# Nanobody mutations at the surface of a RelE toxin

The target was the addiction module toxin RelE from Candidatus Sungbacteria.

Target sequence: MPARKIEWIEYSSKYTRSFRKLPRGIQEKAREREYIFMADAFDPRLKTHKLHGIFQGYWGYSVDNKYRVIFRFLNGSDALFFDIGLHPIYGGSE

Starting nanobody, numbered sequentially along the chain: EVQLQASGGGFVQPGGSLRLSCAASGAIFDVDRAGWFRQAPGKEREFVSAIYPELPSIHYYADSVKGRFTISRDNSKNTVYLQMNSLRAEDTATYYCAWQMFGSSAGGITYWGQGTQVTVSS

Predicted complex (target, then binder):
């Protein structure tokens, strides 16, 4: 399967606020995972999956075992990062 | 507060070249990535190119401009450039630069320039 390359990420104000509250180690991991995501949004390490319920139309990927990014695809090769954090409800249990 | 000044647009014949500049000024603390977007009349704004701060820098290009456009950065001038070669009528648009500041305190804030017009005559 061809990689789903992401060439630009837009950040919501909610993502920005949530990112600032993360532990520094998680902030660093989130940045590393961002580059993996940009090379292929469906890289198996990310466990990228659709979300349901109040986040219908959004996706989630893993930063580590506990933290996730909530995002959506935009036109072309862009993505919008909506939120990041530790929250079981966001994933809808994958 | 960050201000972006985009410049270098103009009128050029098909096949010609232009070099756009985007200079950042103001309270600049963490600069993560910069990019160029364009918008033609009646169309949505579209991604053109981006430069990321890795070593060596990572460069992205929209398929429509690959091989013709080159993005670069001069850190000493806080300026990002877009060298546009082999210009076509389809490249006619207002070109906007964007800078993202992404550090532990900044959190990925995007600033936009006012744009510079590029017109390629048919």
């Amino acid at each position: 399967m061809p990689a789903r390359k992401i060439e630009w990420i837009e950040y919501s104000s909610k993502y920005t606020r949530s990112f600032r509250k993360l532990p520094r180690g998680i902030q660093e991991k989130a940045r590393e995972r961002e580059y993996i995501f940009m090379a292929d949004a469906f890289d198996p390490r990310l466990k990228t999956h659709k979300l349901h319920g109040i986040f219908q139309g959004y996706w989630g990927y893993s930063v580590d075992n506990k933290y996730r990014v909530i995002f959506r695809f935009l036109n072309g090769s862009d993505a919008l990062f909506f939120d990041i954090g530790l929250h079981p409800i966001y994933g809808g249990s994958e | 507060e960050v201000q972006l000044q985009a410049s270098g647009g103009g009128f050029v014949q098909p096949g010609g070249s232009l070099r756009l500049s985007c200079a950042a000024s103001g309270a600049i603390f963490d600069v993560d990535r910069a990019g160029w977007f364009r918008q033609a009349p009646g169309k949505e704004r579209e991604f053109v190119s981006a430069i990321y701060p890795e070593l060596p820098s990572i460069h992205y290009y929209a398929d429509s401009v690959k091989g013709r456009f080159t993005i670069s950065r001069d850190n000493s001038k806080n300026t990002v450039y877009l060298q546009m070669n082999s210009l076509r009528a389809e490249d006619t648009a207002t070109y906007y630069c964007a800078w993202q500041m992404f550090g532990s305190s900044a959190g990925g804030i995007t600033y936009w320039g006012q744009g510079t017009q590029v017109t390629v005559s048919s």

Nothing here was measured in a lab: all structures and binding effects are computational predictions.

## CDR3 and the target's helices

The first mutant carried S104D in the binder's CDR3 loop, and predicted binding appeared unaffected. Ser104 had only grazed the target's Gln27. The mutant could not be placed on the target with confidence, so what the aspartate did was unclear, and the starting sequence remained the working design.

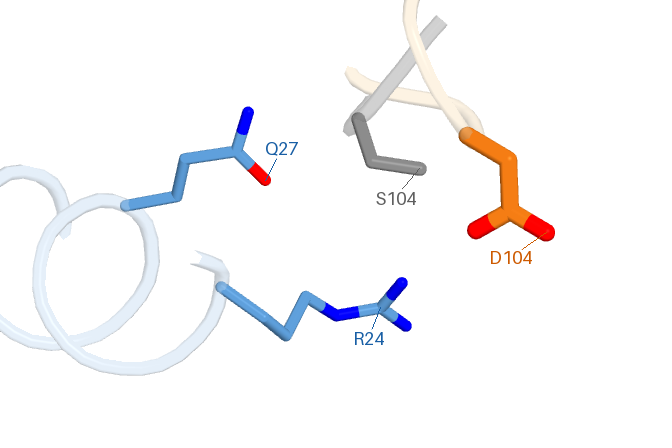
S104D near the target's Arg24 and Gln27, with the old side chain in gray, the new one in orange and target residues in blue. Each close-up shows one of several predicted models, with close polar atoms joined by dashes; the text goes by what most predictions agree on, which may be fewer bonds.

A106L, two positions along, had the predicted advantage over the working design and was carried forward. Ala106 had brushed the target's Arg20, and leucine brushed both Arg20 and Thr16. A larger nonpolar side chain might have covered a little more of this helix, but such faint contacts did not really explain the gain.

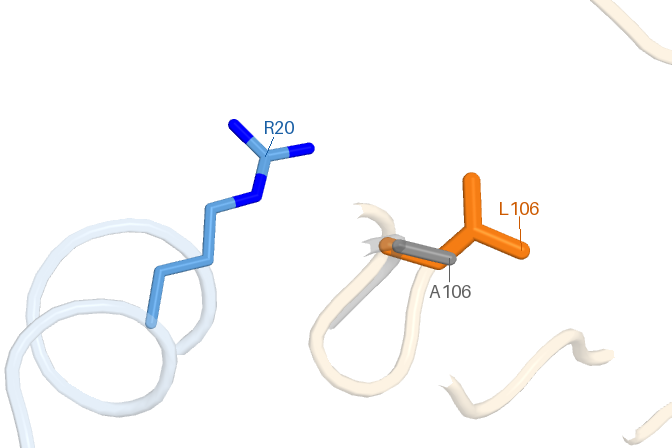
A106L beside the target's Arg20.

When the binder took on S104Y, its predicted engagement with the target was enhanced, and this mutation was kept too. The serine, now just skimming the target's Arg20, gave way to a tyrosine that lay against Phe19, Arg24, Gln27 and Glu28 and made a backbone hydrogen bond with Gln27. An aromatic ring can rest on both another ring and the carbon stems of long polar side chains, which probably suited this mixed surface.

Other contacts shifted as well. The binder's Arg33 and Phe102 gained packing with the target's Trp8 and Phe19, respectively, while its Glu54, Tyr60 and Phe102 lost packing with Tyr35, Met38 and Tyr11.

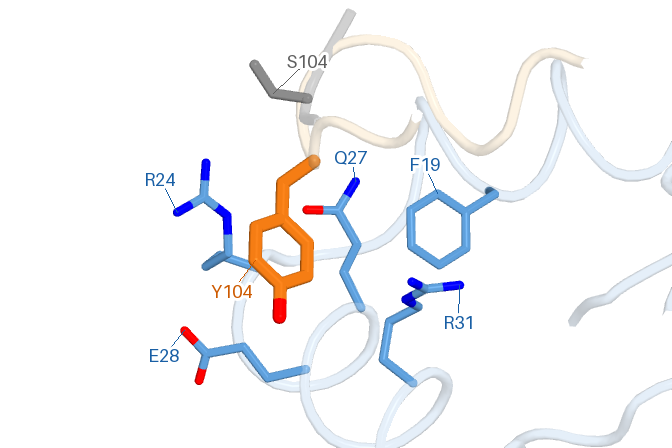
S104Y among the target's Phe19, Arg24, Gln27, Glu28 and Arg31.

## CDR3 around the target's Tyr11

The model said that T110I greatly weakened the interface, so it was dropped. The binder's Thr110 had made only glancing contact with Trp8, on a strand of the target, and the mutant had no reliable docked position. Isoleucine branches like threonine but replaces its hydroxyl with extra hydrocarbon. Whether that mattered could not be read from the contacts.

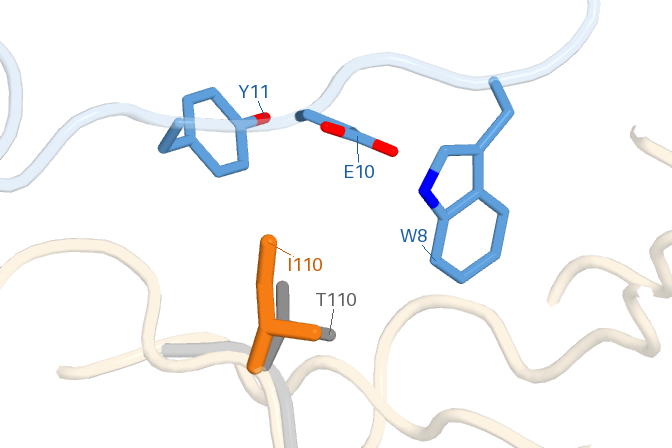
T110I laid onto the earlier design's pose, near the target's Trp8, Glu10 and Tyr11.

In the presence of G108P, predicted binding appeared enhanced. The binder's Gly108 had offered only a backbone hydrogen bond to the target's Thr16. Proline retained that bond and nestled against Tyr11, Tyr15 and Phe19. Its compact ring stacks well on aromatic faces, and it also restricts a backbone that glycine leaves flexible, so both packing and stiffening may have helped. The working design now held S104Y, A106L and G108P.

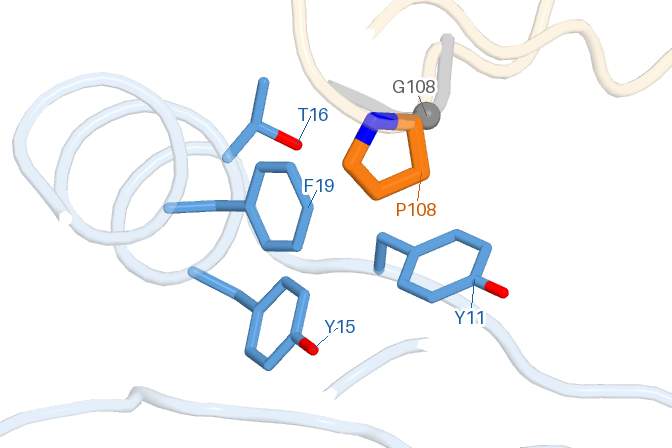
G108P with the target's Tyr11, Tyr15, Thr16 and Phe19.

T110I was then compared with this new working design, and the predicted advantage went to the working design. Threonine had lightly touched the target's Tyr11, whereas isoleucine skimmed Trp8, Ile9, Glu10 and Tyr11 without settling against any of them. The binder's Arg33 lost its packing with the target's Trp8, although Glu54 gained packing and a hydrogen bond with Tyr35. Taken with the earlier attempt, this suggested that the smaller, more polar threonine fitted better beside the strand.

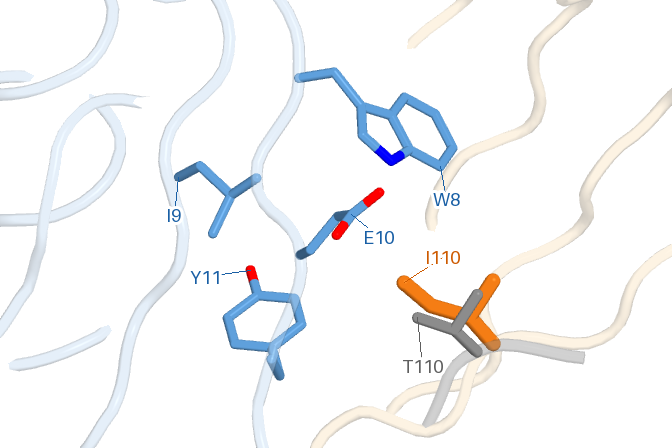
T110I alongside the target's Trp8, Ile9, Glu10 and Tyr11.

## Near the target's Arg20 and Arg31

With S105D in the binder, engagement was predicted to be preserved, and the working design stayed as it was. Serine and aspartate both made only marginal contact with the target's Arg20. A negative charge near an arginine can look promising, but no salt bridge formed in the model.

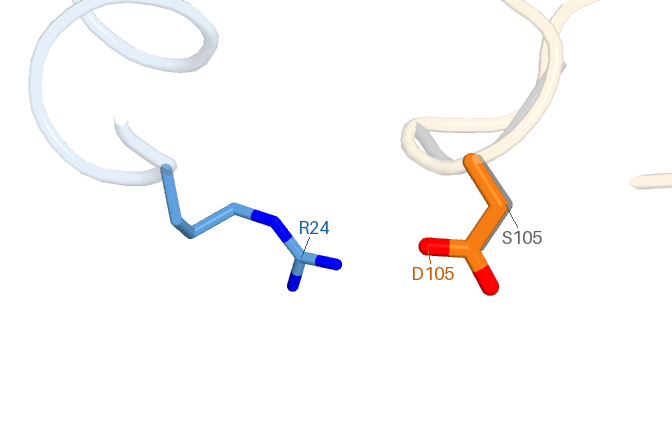
S105D near the target's Arg24.

According to the model, F102S weakened the interface, and it was not kept. The binder's Phe102 had rested against the target's Phe19 and Arg31. Serine instead hydrogen-bonded to Arg31, including through the backbone, and the binder's Glu54 picked up packing with the target's Tyr35. The new bonds apparently could not repay the loss of the ring, perhaps because polar groups at a surface can already bond with water, whereas covering a phenylalanine brings a hydrophobic reward.

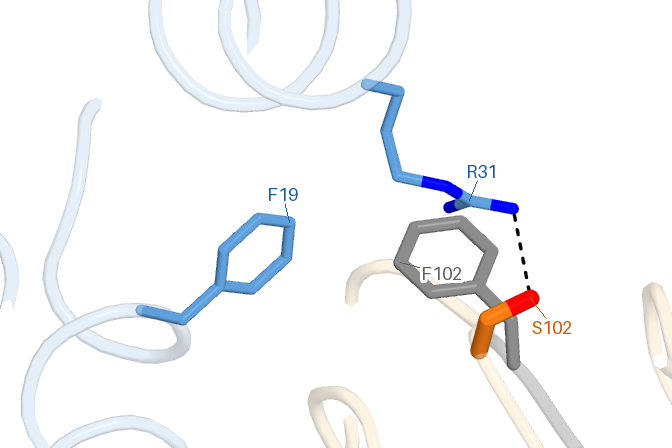
F102S with the target's Phe19 and Arg31.

Predicted binding appeared sharply diminished in the presence of I109D, which was discarded. The binder's Ile109 had only grazed the target's Arg20, and aspartate made no lasting contact with the target. The binder's Arg33 also lost its packing with the target's Trp8, while Glu54 gained some with Tyr35. These changes seemed small for so large a drop. One possibility was that isoleucine supported the shape of CDR3 in a way that a short, charged side chain could not.

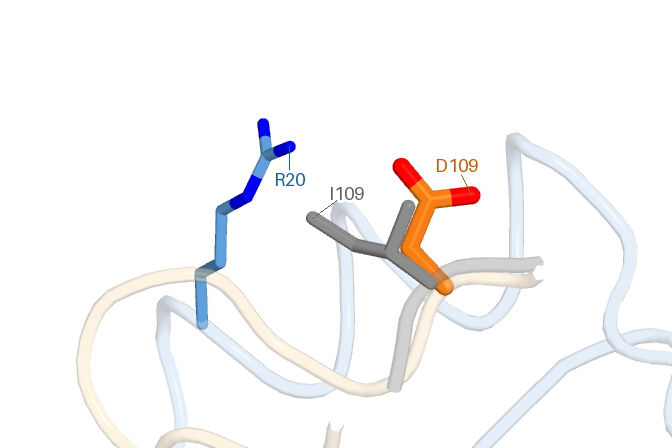
I109D near the target's Arg20.

## Along the target's Glu7–Tyr11 stretch

Q100S against the working design gave a large predicted advantage to the working design. Gln100, in CDR3, had done two jobs, lying against the target's Trp8 and Tyr11 while hydrogen-bonding to the backbone of Ile9. The model could not settle on a trustworthy pose for the mutant. Serine was probably too short to reach that backbone or cover the two rings.

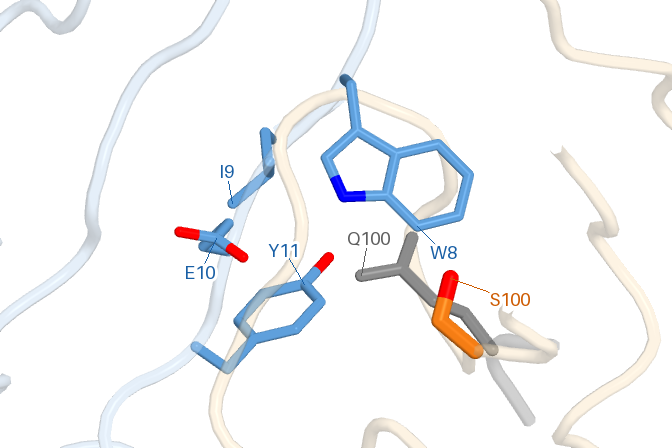
Q100S laid onto the earlier design's pose, by the target's Trp8, Ile9, Glu10 and Tyr11.

When the binder took on Y52E in CDR2, its predicted engagement was preserved, and the mutation was not adopted. Tyr52 had hydrogen-bonded to the backbone of the target's Glu7 and leaned on Met38, while glutamate kept only a light touch on Met38. The binder's Arg33 gained packing with Met38 and lost its hydrogen bond to the target's Tyr11, but it also escaped the nearby positive charge of Arg31. These gains and losses may have roughly cancelled.

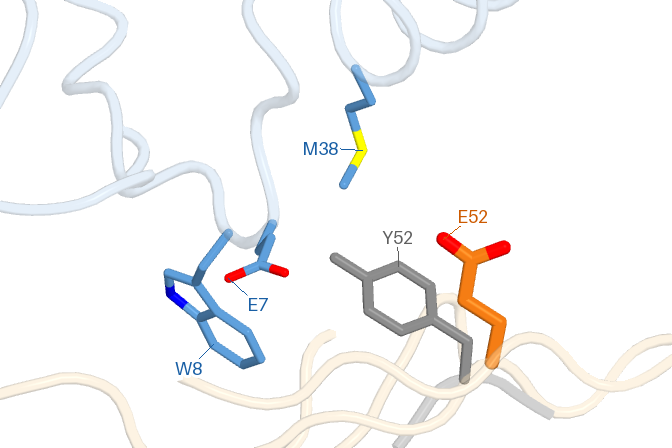
Y52E with the target's Glu7, Trp8 and Met38.

## Back along CDR3

The model said that L106V left the interface intact, so leucine stayed. In this working design, the binder's Leu106 made a backbone hydrogen bond with the target's Arg20, and valine did the same. A bond through the main chain need not depend on side-chain length, which could explain the tolerance.

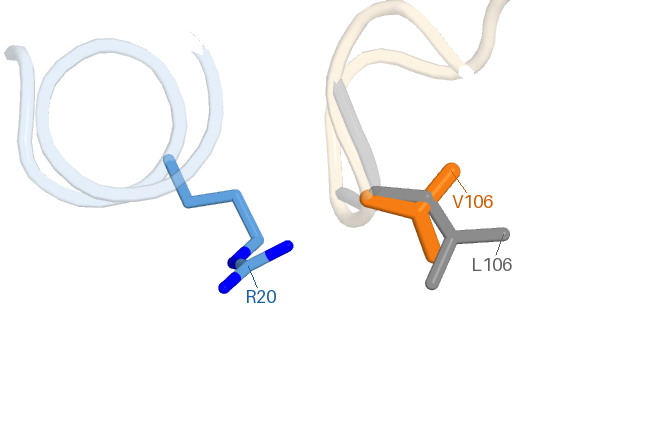
L106V beside the target's Arg20.

In the presence of P108L, predicted binding appeared greatly diminished, and the mutant was set aside. Of proline's contacts with the target's Tyr11, Tyr15, Thr16 and Phe19, leucine retained only the packing with Tyr11. The binder's Tyr104 also came away from the target's Phe19, and its framework residue Glu44 lost a hydrogen bond to Asn75. Being hydrophobic was evidently not enough here, and proline's compact shape or backbone restraint seemed to matter.

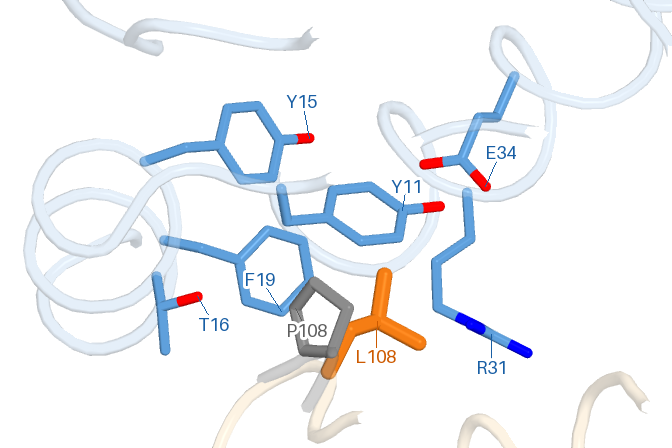
P108L with the target's Tyr11, Tyr15, Thr16, Phe19, Arg31 and Glu34.

S105Q versus the working design was a predicted tie, and serine was retained. Like serine and aspartate, glutamine only brushed the target's Arg20. The binder's Glu44 again lost its bond to the target's Asn75, this time at no apparent cost. Position 105 seemed too peripheral for these polar swaps to matter.

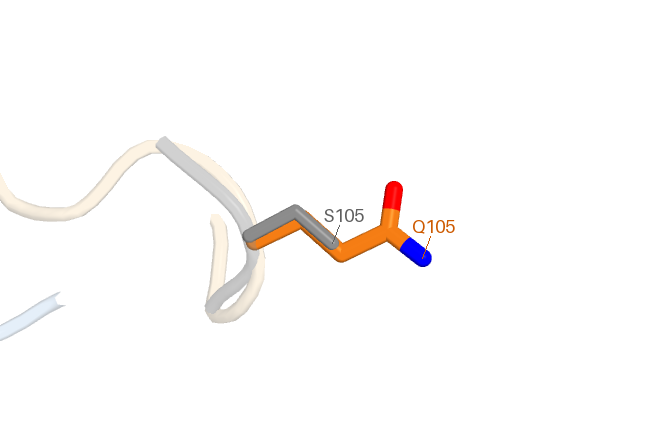
S105Q, with no target residue close enough to be drawn.

With L106I, the binder's engagement was expected to be preserved, so the working design was unchanged. Isoleucine kept the same backbone hydrogen bond with the target's Arg20. Leucine had improved on alanine and then tied with valine and isoleucine, suggesting that some nonpolar bulk helped while its exact shape mattered little.

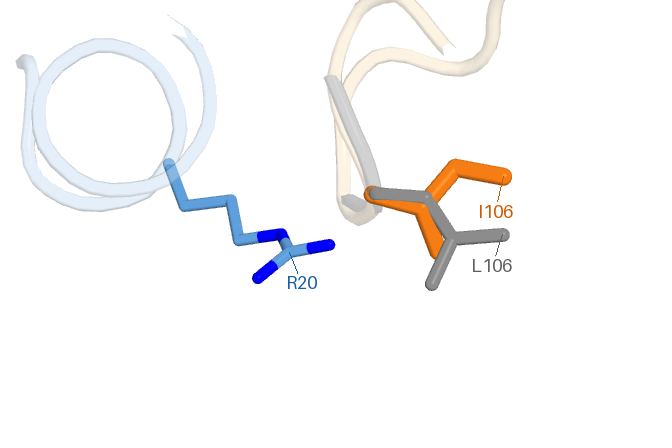
L106I beside the target's Arg20.

By the model's account, P108Y weakened the interface, and proline stayed. Tyrosine still lay against the target's Tyr11, but it reached toward Glu34, packing there and hydrogen-bonding to both Glu34 and Arg31. The binder's Glu54 and Tyr60 also gained packing with the target's Tyr35 and Met38. Yet proline's contacts with Tyr15, Thr16 and Phe19 were gone, as they had been with leucine. The new interactions may have softened that loss without making up for it.

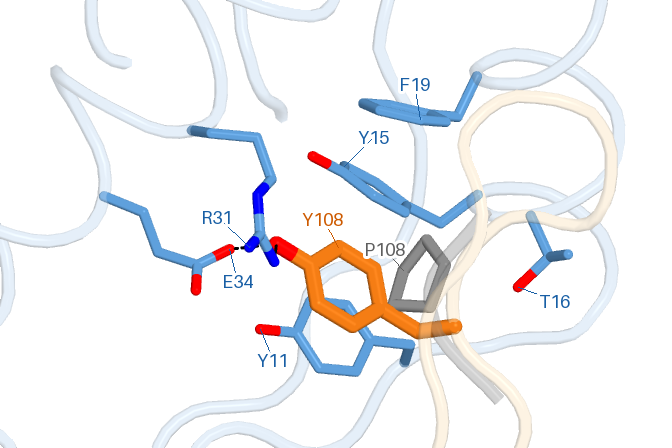
P108Y with the target's Tyr11, Tyr15, Thr16, Phe19, Arg31 and Glu34.

In the presence of Q100Y, predicted binding appeared much diminished, and glutamine was retained. Tyrosine kept contact with the target's Tyr11 and found a hydrogen bond to Arg31, while the binder's Tyr52 gained packing with Glu7. However, glutamine's contact with Trp8 and its bond to the Ile9 backbone both disappeared. Since a smaller and a larger replacement each fared badly, the site probably depended on glutamine's particular reach and amide tip.

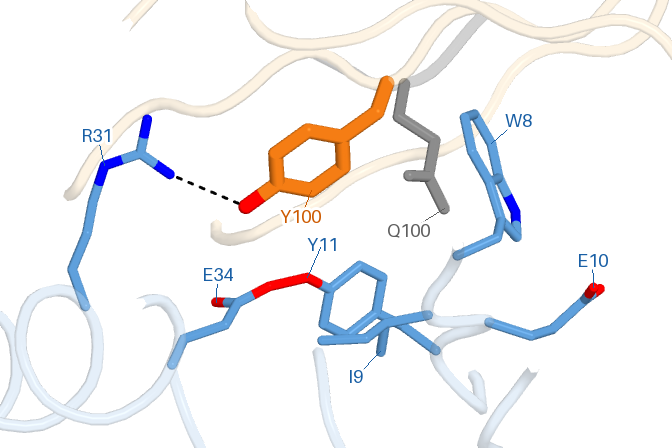
Q100Y with the target's Trp8, Ile9, Glu10, Tyr11, Arg31 and Glu34.

## The interface as a whole

The best design combined S104Y, A106L and G108P. It was predicted to bind far better than the starting nanobody, though confidence in its modelled interface was only moderate.

Final sequence: EVQLQASGGGFVQPGGSLRLSCAASGAIFDVDRAGWFRQAPGKEREFVSAIYPELPSIHYYADSVKGRFTISRDNSKNTVYLQMNSLRAEDTATYYCAWQMFGYSLGPITYWGQGTQVTVSS

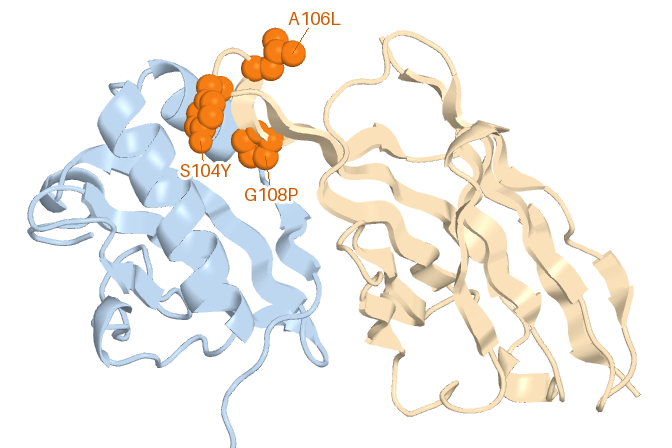
The final complex, with the target in pale blue, the binder in pale orange and the side chains that differ from the start as orange spheres.

The predictions favored a binder that covered two aromatic regions of the target. On the strand, Trp8 was surrounded by the binder's Arg33, Phe37, Phe47, Ala50, Ala98 and Gln100, with glutamine also bonding to the target's backbone. Around the target's Phe19, the preferred binder residues were aromatic rings at 102 and 104 and a proline at 108, which also reached Tyr11 and Tyr15. Salt bridges joined the binder's Asp32, Arg33 and Arg45 to the target's Arg31, Glu34 and Glu10, respectively, though these binder residues were never varied.

Elsewhere in the binder, the model preferred a branched nonpolar side chain at 106, isoleucine at 109 and threonine at 110, while it tolerated polar swaps at 105 and glutamate at 52. It disfavored serine or tyrosine in place of Gln100, bulkier residues at 108, aspartate at 109 and isoleucine at 110. At 100, 102 and 108 alike, giving up close packing on the target's aromatic residues for new hydrogen bonds to its Arg31 was predicted to be a poor trade.